The target was a ubiquitin-like domain-containing protein from Lachnospiraceae.

Target sequence: MENIIVTVTDEAGHFSYDIEVSTKLEMNKLLNDIVEALNGYNPELFLNALRYEVVCIRTNRIIGSGDTLEDAGIWNGDILVLKRKESTYE

Starting nanobody, numbered sequentially along the chain: QVQLVQSGGGLVQAGGSLRLSCAASVRFFENMVMGWYRQAPGKQRELVADITSSDITKYADSGKGRFTISRDNAKNTVYLQMNRLKPEDTAVYYCHATYYGRVIITAWGQGTQVTVSS

The two are predicted to dock like this:
Amino acid sequence: MENIIVTVTDEAGHFSYDIEVSTKLEMNKLLNDIVEALNGYNPELFLNALRYEVVCIRTNRIIGSGDTLEDAGIWNGDILVLKRKESTYE
Amino acid sequence: QVQLVQSGGGLVQAGGSLRLSCAASVRFFENMVMGWYRQAPGKQRELVADITSSDITKYADSGKGRFTISRDNAKNTVYLQMNRLKPEDTAVYYCHATYYGRVIITAWGQGTQVTVSS
């Protein structure tokens, strides 16, 4: 079992939280857990995990949906940005 | 953004009392814990008191019997009543709101100085 604390924020800086997370979960599962917790924690948030990809600021890389934080080399104290996917069209 | 707005600190004589308040914009749910940590100069931040959404309390030994934590769920506000204050209670007091789920989320207040003169 290996947990780290990361900062999770959105691109616009509307929120920023320190979140303790497992490094062993695939990103698709971890992102769902994070979004569910954030929506429950902050009554002003209505995030949909399917609309976001996760970028680590330090590495400047998207963390693949099938990768773990361990696979992506994410460290305690890293900043993870929830960035809207460009698949939304209007 | 969750905001924790603290009030109630200040300077007090030893033996006196202070009441700290912390108002938070968080949801009510069963896994939420609120309370205070404190940090004295040159020391690490340490737990003072916690309270769950069902009013279960936990106190650090240093304040047990002198400090009482309570909450008003209608106002999303927690209170720390600190009685019989000692100079060693001097510290910055930080309110927190922590969600314990599949991930753990903590927000902190801005901190309030409590100074107890001898």
């Amino acid at each position: 079992m290996e947990n780290i604390i990361v900062t999770v924020t959105d691109e616009a800086g509307h929120f920023s939280y320190d979140i303790e997370v497992s490094t062993k979960l695939e990103m698709n599962k971890l992102l769902n857990d994070i979004v569910e917790a954030l929506n429950g924690y902050n009554p002003e948030l209505f995030l949909n995990a399917l609309r976001y990809e996760v970028v680590c600021i330090r590495t400047n890389r998207i963390i693949g949906s099938g990768d773990t934080l361990e696979d992506a080399g994410i460290w305690n104290g890293d900043i993870l940005v929830l960035k809207r996917k460009e698949s939304t069209y209007e | 953004q969750v905001q924790l707005v603290q009030s109630g600190g200040g300077l007090v004589q030893a033996g006196g009392s202070l009441r700290l308040s912390c108002a938070a914009s968080v949801r009510f749910f069963e896994n939420m814990v609120m309370g205070w940590y404190r940090q004295a100069p040159g020391k690490q931040r340490e737990l003072v008191a916690d309270i769950t959404s069902s009013d279960i309390t936990k106190y650090a030994d240093s304040g047990k019997g002198r400090f009482t934590i309570s909450r008003d769920n209608a106002k999303n506000t927690v209170y720390l009543q600190m009685n019989r204050l000692k100079p060693e209670d001097t510290a910055v007091y930080y309110c927190h709101a922590t969600y314990y789920g599949r991930v753990i989320i903590t927000a902190w207040g801005q901190g309030t100085q409590v100074t107890v003169s001898s």

The structures and effects on binding described here were computed rather than measured, and are best read as plausible estimates.

In the first round, the binder received glutamate in place of Arg27 in CDR1 and asparagine in place of Tyr99 in CDR3. Against the starting design, which served as the baseline, this variant was predicted to lose heavily on affinity. Arg27 had hydrogen-bonded to the target's backbone at Asn39, Tyr41 and Pro43, while Tyr99 had rested against the target's helix at Ala37 and Tyr41. Glutamate cannot donate side-chain hydrogen bonds to carbonyls as arginine can, and asparagine offers much less surface than tyrosine. The variant could not be placed reliably on the target, and either change might have been responsible.

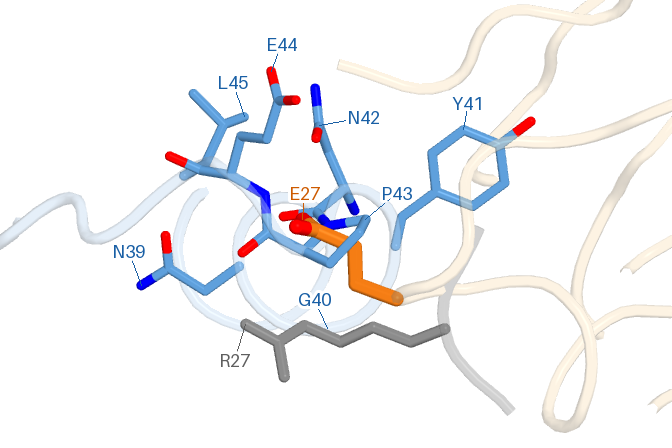
Glutamate in place of Arg27, overlaid on the baseline pose near target residues Asn39 to Leu45, with the old side chain gray, the new one orange and the target's residues blue. These views use one predicted model apiece and draw its polar contacts as dashes; a bond that most other predictions lack is treated as absent in the text.

The binder bearing asparagine in place of Phe29 in CDR1 and valine in place of Ile104 in CDR3 was predicted to engage the target more tightly than the baseline did. Phe29 had leaned on the target's Gly40 and Tyr41, whereas asparagine only grazed Gly40. Valine gave up isoleucine's side-chain contact with the target's Glu20 but kept the backbone hydrogen bond to it. Elsewhere, the binder's Gln1 reached target Phe15 and Tyr17, and its Tyr99 reached Gly40, although its Val103 left Val21. The gain may have come from this resettling, since both changed residues made less contact themselves. The pair entered the baseline together.

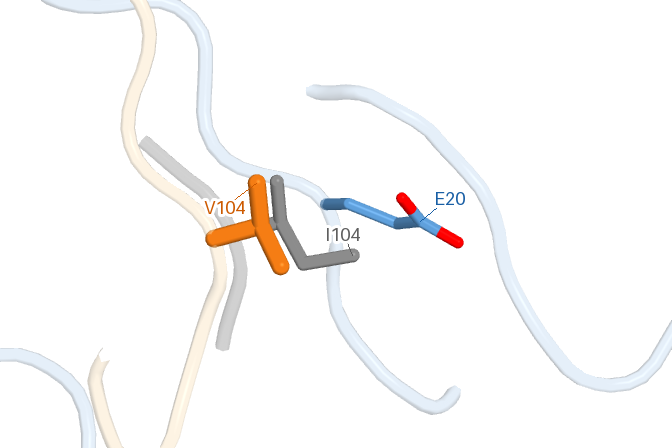
Valine in place of Ile104, beside the target's Glu20.

With arginine in place of Tyr99, the binder was expected to keep about the same affinity. The tyrosine had covered Ala37, Gly40 and Tyr41 of the target's helix, while arginine met only Tyr41, and a few contacts elsewhere also lapsed. Arginine's flat guanidinium group can lie against an aromatic ring, but the contacts did not show what made up for the losses. The baseline kept its tyrosine.

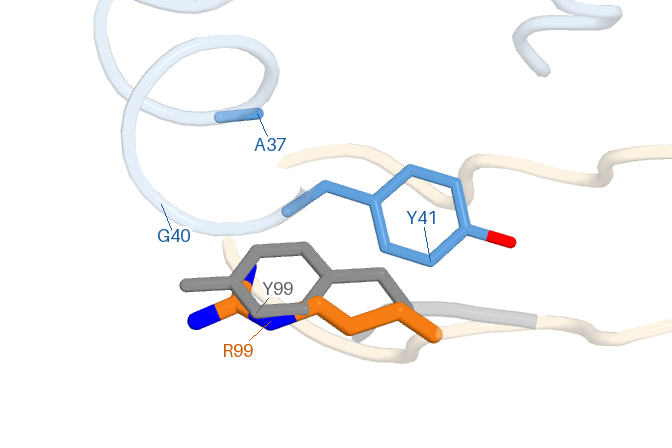
Arginine in place of Tyr99, with the target's Ala37, Gly40 and Tyr41.

The next round combined methionine in place of Tyr99 with threonine in place of Val103, both in CDR3. Against the baseline, the variant lost badly on predicted affinity. Val103 had sat between the target's strand and helix, touching Ile19, Asp33 and Ile34. Threonine has nearly the same shape but would bring a hydroxyl into that largely hydrophobic spot, while methionine would remove the ring lying against the helix. No dependable complex emerged, and the two effects could not be separated.

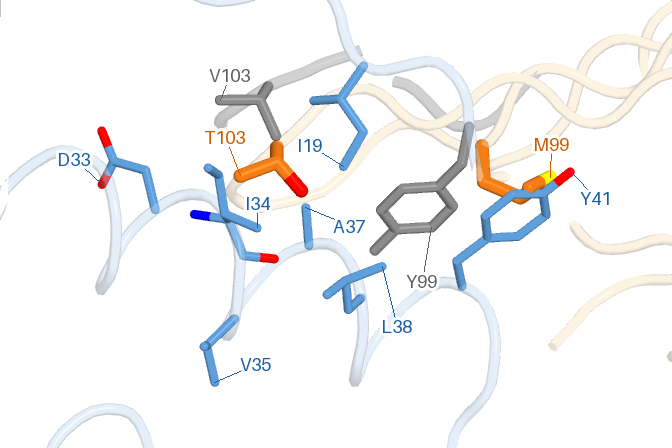
Threonine in place of Val103 and methionine in place of Tyr99, overlaid on the baseline pose near the target's Ile19, Ile34, Ala37 and Tyr41.

The binder bearing tyrosine in place of Arg102 in CDR3 was predicted to hold the target far less tightly than the baseline did. The arginine had lain against Asp33 and Glu36, acidic residues on the target's helix, and formed a salt bridge with Glu36. The variant's position on the target was uncertain, but a neutral ring could not have kept that bridge, which suggested that the site needed a positive charge.

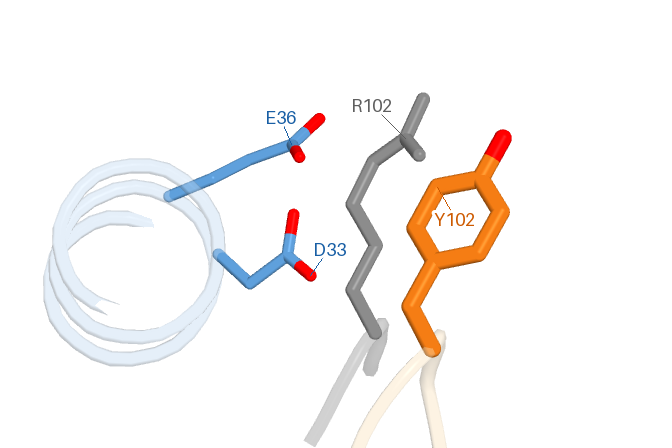
Tyrosine in place of Arg102, overlaid on the baseline pose beside the target's Asp33 and Glu36.

Given threonine in place of Asn29 and serine in place of Thr106, the binder lost much of its computed affinity. Asn29 had only brushed the target's Gly40, and Thr106, in CDR3, had paired backbone to backbone with Asp18 of the target's strand. Serine can make the same bond but favors an extended strand less than threonine does. That was only a possibility, since the variant found no convincing binding mode and the old contacts did little to explain so large a drop.

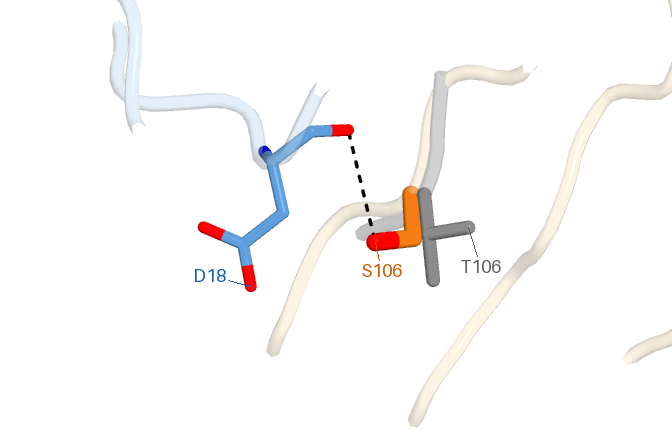
Serine in place of Thr106, beside the target's Asp18.

Against the baseline, the variant with lysine in place of Arg102 was predicted to win on affinity. Lysine preserved the contacts with the target's Asp33 and Glu36 and the salt bridge to Glu36, although it came close to the like charge of the target's Lys29. Together with the tyrosine result, this supported a need for positive charge here. The contacts did not explain why lysine outdid arginine. Lys102 joined the baseline.

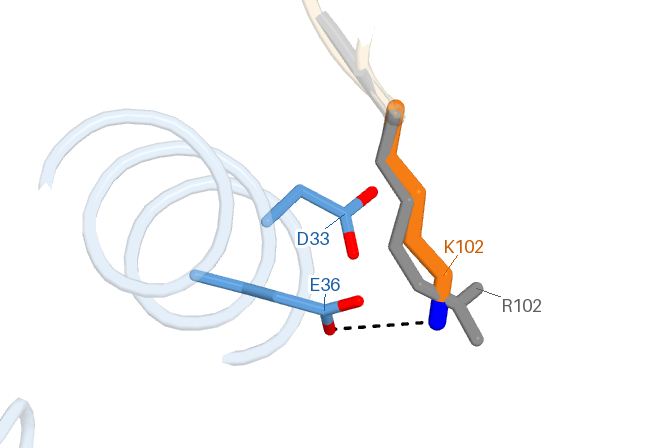
Lysine in place of Arg102, beside the target's Asp33 and Glu36.

The binder bearing phenylalanine in place of Ala97, at the base of CDR3, was modelled as engaging the target much less tightly than the baseline did. Alanine's backbone had hydrogen-bonded to the target's Tyr41, and phenylalanine exchanged that bond for side-chain contact. At the binder's N-terminus, Gln1 lost touch with target Phe15 and Tyr17, and Val2 lost its backbone hydrogen bond to Tyr17. The large ring probably crowded the site and shifted the binder away from the target's strand.

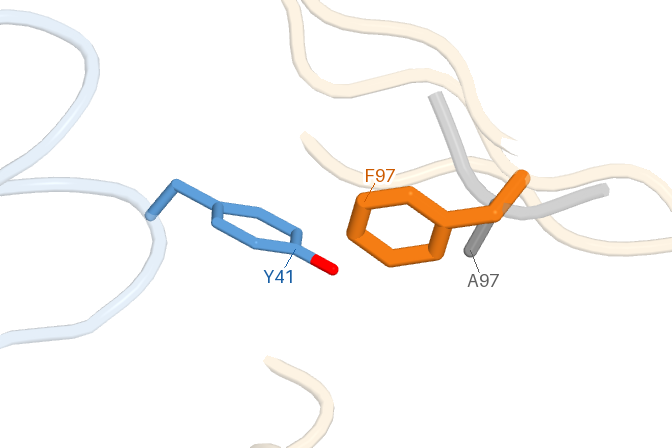
Phenylalanine in place of Ala97, beside the target's Tyr41.

With phenylalanine in place of Tyr99, the binder was predicted to lose a great deal of affinity. Only a hydroxyl had been removed, yet the ring withdrew from the target's Ala37 and Gly40 and touched just Tyr41. The binder's Gln1 also lost its hydrogen bond to target Ser16, and its Met32 parted from Tyr41. These wider losses may have mattered, although no hydrogen bond from the hydroxyl to the target had been seen that would explain them.

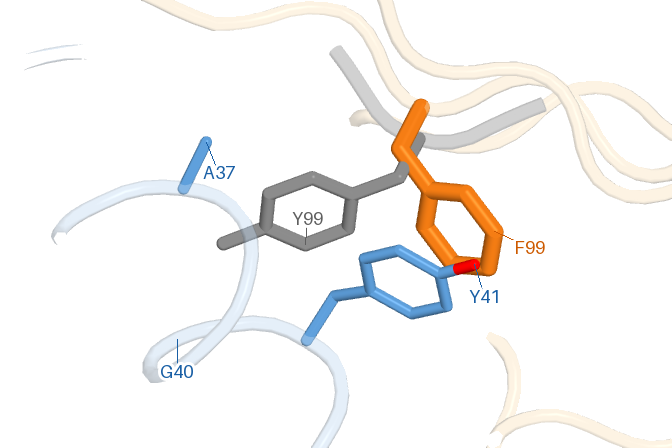
Phenylalanine in place of Tyr99, with the target's Ala37, Gly40 and Tyr41.

Threonine in place of Tyr99 was then paired with leucine in place of Ile105. Against the baseline, this variant fell far behind on predicted affinity. Ile105, in CDR3, had occupied a hydrophobic patch formed by Tyr17 and Ile19 of the target's strand and Ala37, Leu38 and Tyr41 of its helix. Leucine is similarly hydrophobic but branches differently, and threonine is much shorter than tyrosine. Either might have spoiled the fit, and the modelled complex was too uncertain to tell which.

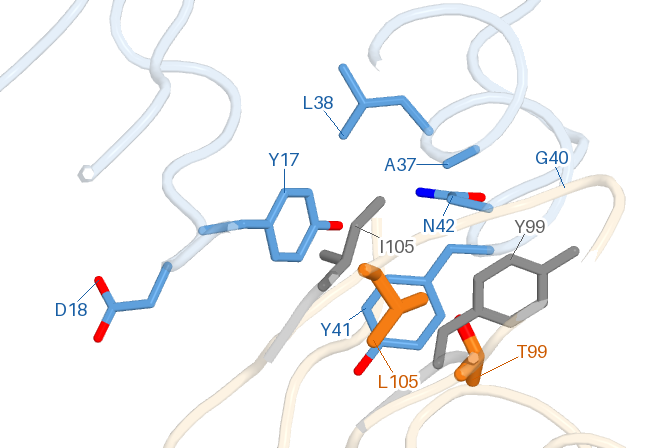
Leucine in place of Ile105 and threonine in place of Tyr99, overlaid on the baseline pose near the target's Tyr17, Ala37, Leu38 and Tyr41.

The binder bearing valine in place of Ala97 and serine in place of Ala107, at opposite ends of CDR3, was expected to engage the target more tightly than the baseline did. Valine traded the backbone hydrogen bond to the target's Tyr41 for side-chain contact, with far less bulk than phenylalanine had brought. Serine, where alanine had touched target Tyr17 and Tyr41, formed a new hydrogen bond to Tyr41. The binder's Val103 also regained target Val21, while its Trp108 lost a hydrogen bond to Asp18. The changes appeared complementary, one supplying nonpolar contact and the other a polar partner for the same tyrosine, but neither was tested alone. Both were carried forward.

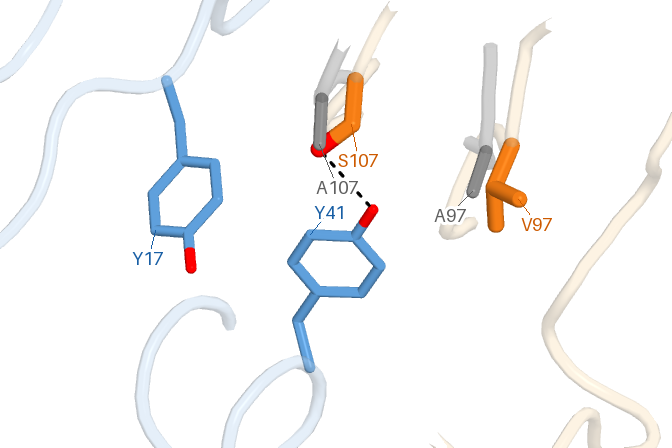
Serine in place of Ala107 and valine in place of Ala97, with the target's Tyr17 and Tyr41.

With arginine in place of Val103, the binder's predicted affinity dropped steeply. Valine had nestled among the target's Ile19, Val21, Asp33 and Ile34. Although Asp33 offered a possible charge partner, the rest of this pocket was hydrophobic, and a long, charged side chain was probably hard to accommodate. No trustworthy arrangement of the complex was obtained.

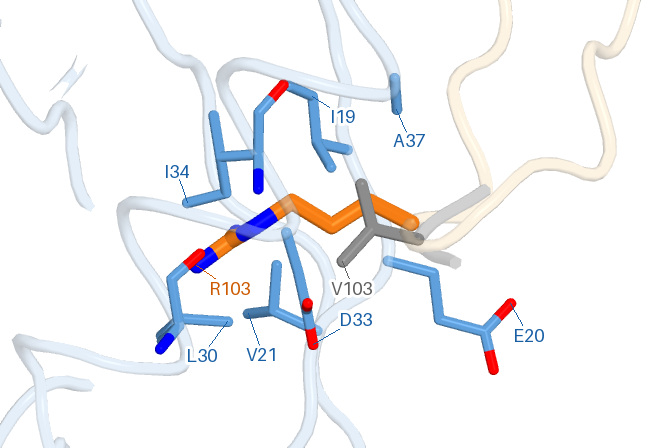
Arginine in place of Val103, overlaid on the baseline pose among the target's Ile19, Val21, Asp33 and Ile34.

Against the baseline, the variant with isoleucine in place of Val104 roughly tied on predicted affinity. This return to the original residue restored side-chain contact with the target's Glu20 and kept the backbone hydrogen bond. The backbone pairing therefore seemed to matter more than the extra carbon, and the second round's gain may have owed more to Asn29. Valine stayed in the baseline.

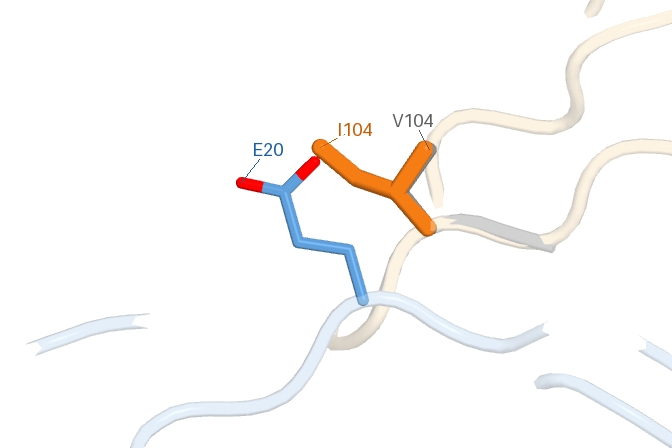
Isoleucine in place of Val104, beside the target's Glu20.

The binder bearing phenylalanine in place of Val103 and histidine in place of Thr106 was predicted to engage the target far more weakly than the baseline did. Both changes put rings into the stretch of CDR3 that ran along the target's strand, one at the pocket beside Ile19 and Ile34 and the other opposite Asp18. Crowding or poorer strand pairing was plausible, but without a reliable structure neither change could be singled out.

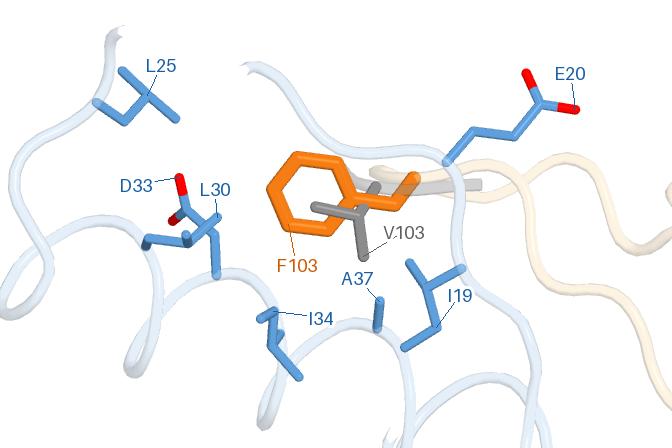
Phenylalanine in place of Val103, near the target's Ile19, Leu30, Asp33 and Ile34.

With isoleucine in place of Val103, the binder lost a large share of its computed affinity. Isoleucine retains valine's hydrophobicity and branching and adds just one carbon, yet the variant no longer settled into a well-defined complex. The pocket lined by the target's Ile19, Val21 and Ile34 apparently selected for size and shape as well as nonpolar character.

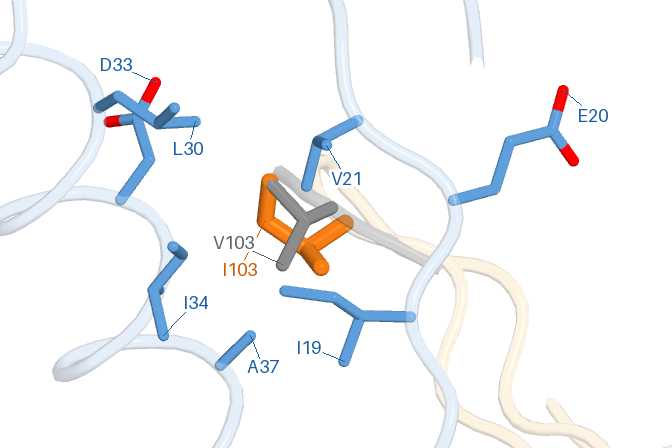
Isoleucine in place of Val103, among the target's Ile19, Val21, Asp33 and Ile34.

Against the baseline, the variant with lysine in place of Tyr99 was predicted to lose on affinity by a wide margin. Lysine touched the target's Tyr41 but left Ala37 and Gly40 uncovered. The binder's Lys102 and Val103 also lost some contact with the helix, despite small gains at its Val97 and Val104. Arginine had shown similar losses and tied on an earlier baseline, so the contacts alone did not account for the difference.

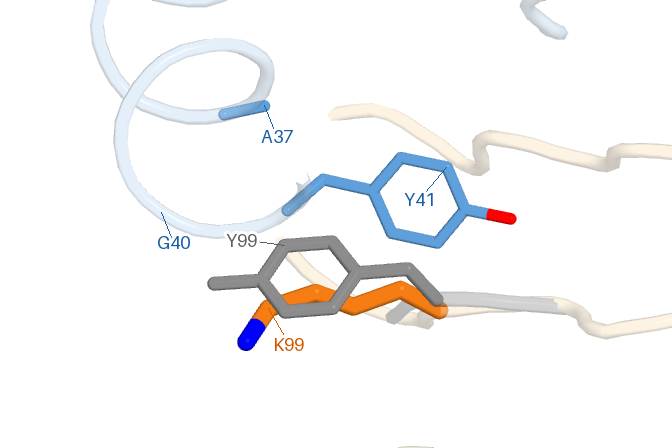
Lysine in place of Tyr99, with the target's Ala37, Gly40 and Tyr41.

The binder bearing tyrosine in place of Gly101 in CDR3 was modelled as gripping the target more tightly than the baseline did. Glycine had made no lasting contact, whereas tyrosine lay against Glu36 on the target's helix. The change probably helped by extending the interface without displacing existing contacts, and replacing glycine may also have steadied the loop. Tyr101 became part of the baseline.

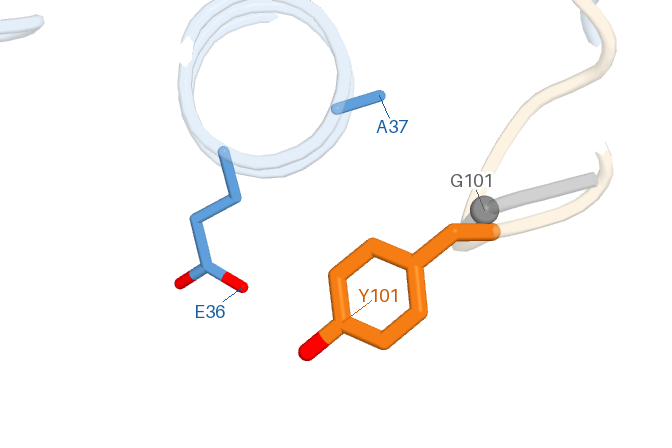
Tyrosine in place of Gly101, near the target's Glu36 and Ala37.

Given glutamine in place of Val26 in CDR1 and phenylalanine in place of Val103, the binder was predicted to lose affinity sharply. Valine at 26 had only skimmed the target's Tyr41, and glutamine gained a hydrogen bond to its Asn42. Phenylalanine kept the old pocket contacts and also reached target Leu30, Asp33 and Ala37, while the binder's Lys102 gained a salt bridge to Asp33. However, the binder's Val104 lost its backbone bond to target Glu20, its Ile105 left Leu38, and its Val2 lost some contact with Tyr17. The ring may have wedged CDR3 away from the strand at a cost the new contacts could not repay, although a contribution from glutamine could not be excluded.

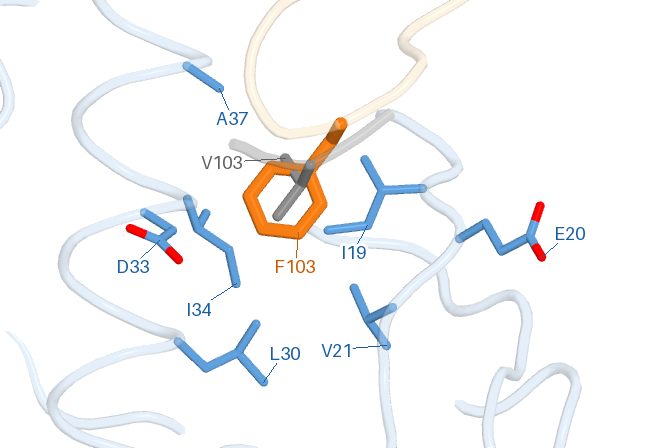
Phenylalanine in place of Val103, among the target's Ile19, Val21, Leu30, Asp33, Ile34 and Ala37.

Against the baseline, the variant with phenylalanine in place of Tyr99 and arginine in place of Tyr101 lost on predicted affinity. This time phenylalanine kept the contacts with the target's Ala37, Gly40 and Tyr41, while arginine replaced the ring's contact with Glu36 by a salt bridge. The binder's Lys102 already paired with that glutamate, so a second positive charge may have added little. The loss was milder than that from Phe99 alone, but the baselines differed and arginine's own effect remained unknown.

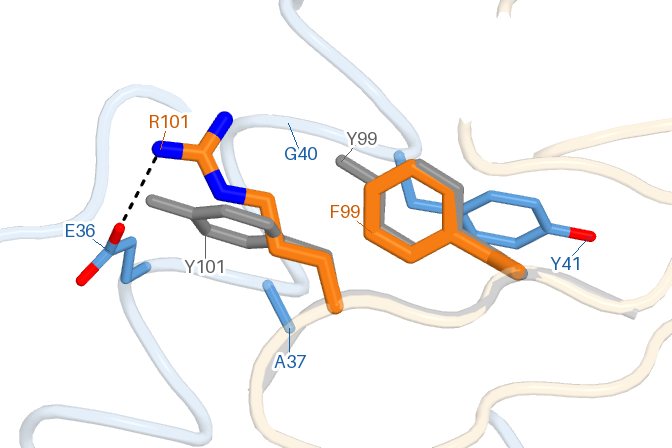
Phenylalanine in place of Tyr99 and arginine in place of Tyr101, with the target's Glu36, Ala37, Gly40 and Tyr41.

The best design was thus the baseline established when Tyr101 was added. It differed from the starting nanobody by Asn29, Val97, Tyr101, Lys102, Val104 and Ser107, and it was predicted to bind far more strongly, with a confidently modelled interface.

Final sequence: QVQLVQSGGGLVQAGGSLRLSCAASVRFNENMVMGWYRQAPGKQRELVADITSSDITKYADSGKGRFTISRDNAKNTVYLQMNRLKPEDTAVYYCHVTYYYKVVITSWGQGTQVTVSS

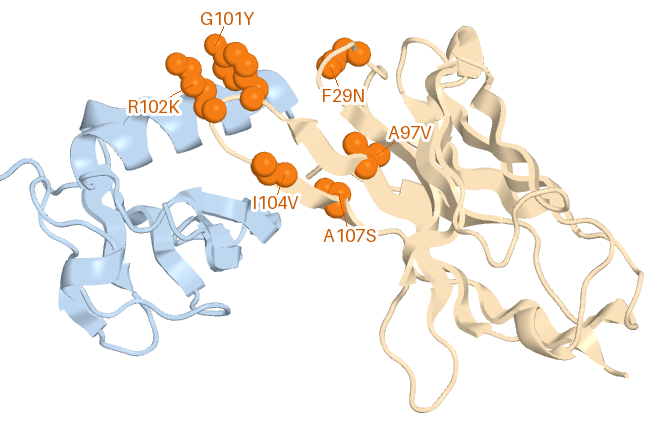
The final complex, with the target pale blue, the binder pale orange and the side chains that differ from the start shown as orange spheres.

Overall, the predictions favored a binder whose CDR3 paired with the target's strand and filled the groove between that strand and the helix. Binder positions 104 and 106 supplied backbone hydrogen bonds to target Glu20 and Asp18, with valine or isoleucine acceptable at 104, while the binder's N-terminus held Ser16 and Tyr17. The groove was best served by valine at 103 and isoleucine at 105, although the latter was changed only as part of a pair. Around the target's Tyr41, the predictions favored tyrosine at binder position 99, where only arginine matched it, and the combination of a compact valine at 97 with a hydrogen-bonding serine at 107. The acidic face of the helix called for a positive charge at 102, preferably lysine, with tyrosine beside it at 101. The changes to avoid were a bulky ring at 97, loss of the charge at 102, phenylalanine or lysine at 99, and anything larger than valine at 103.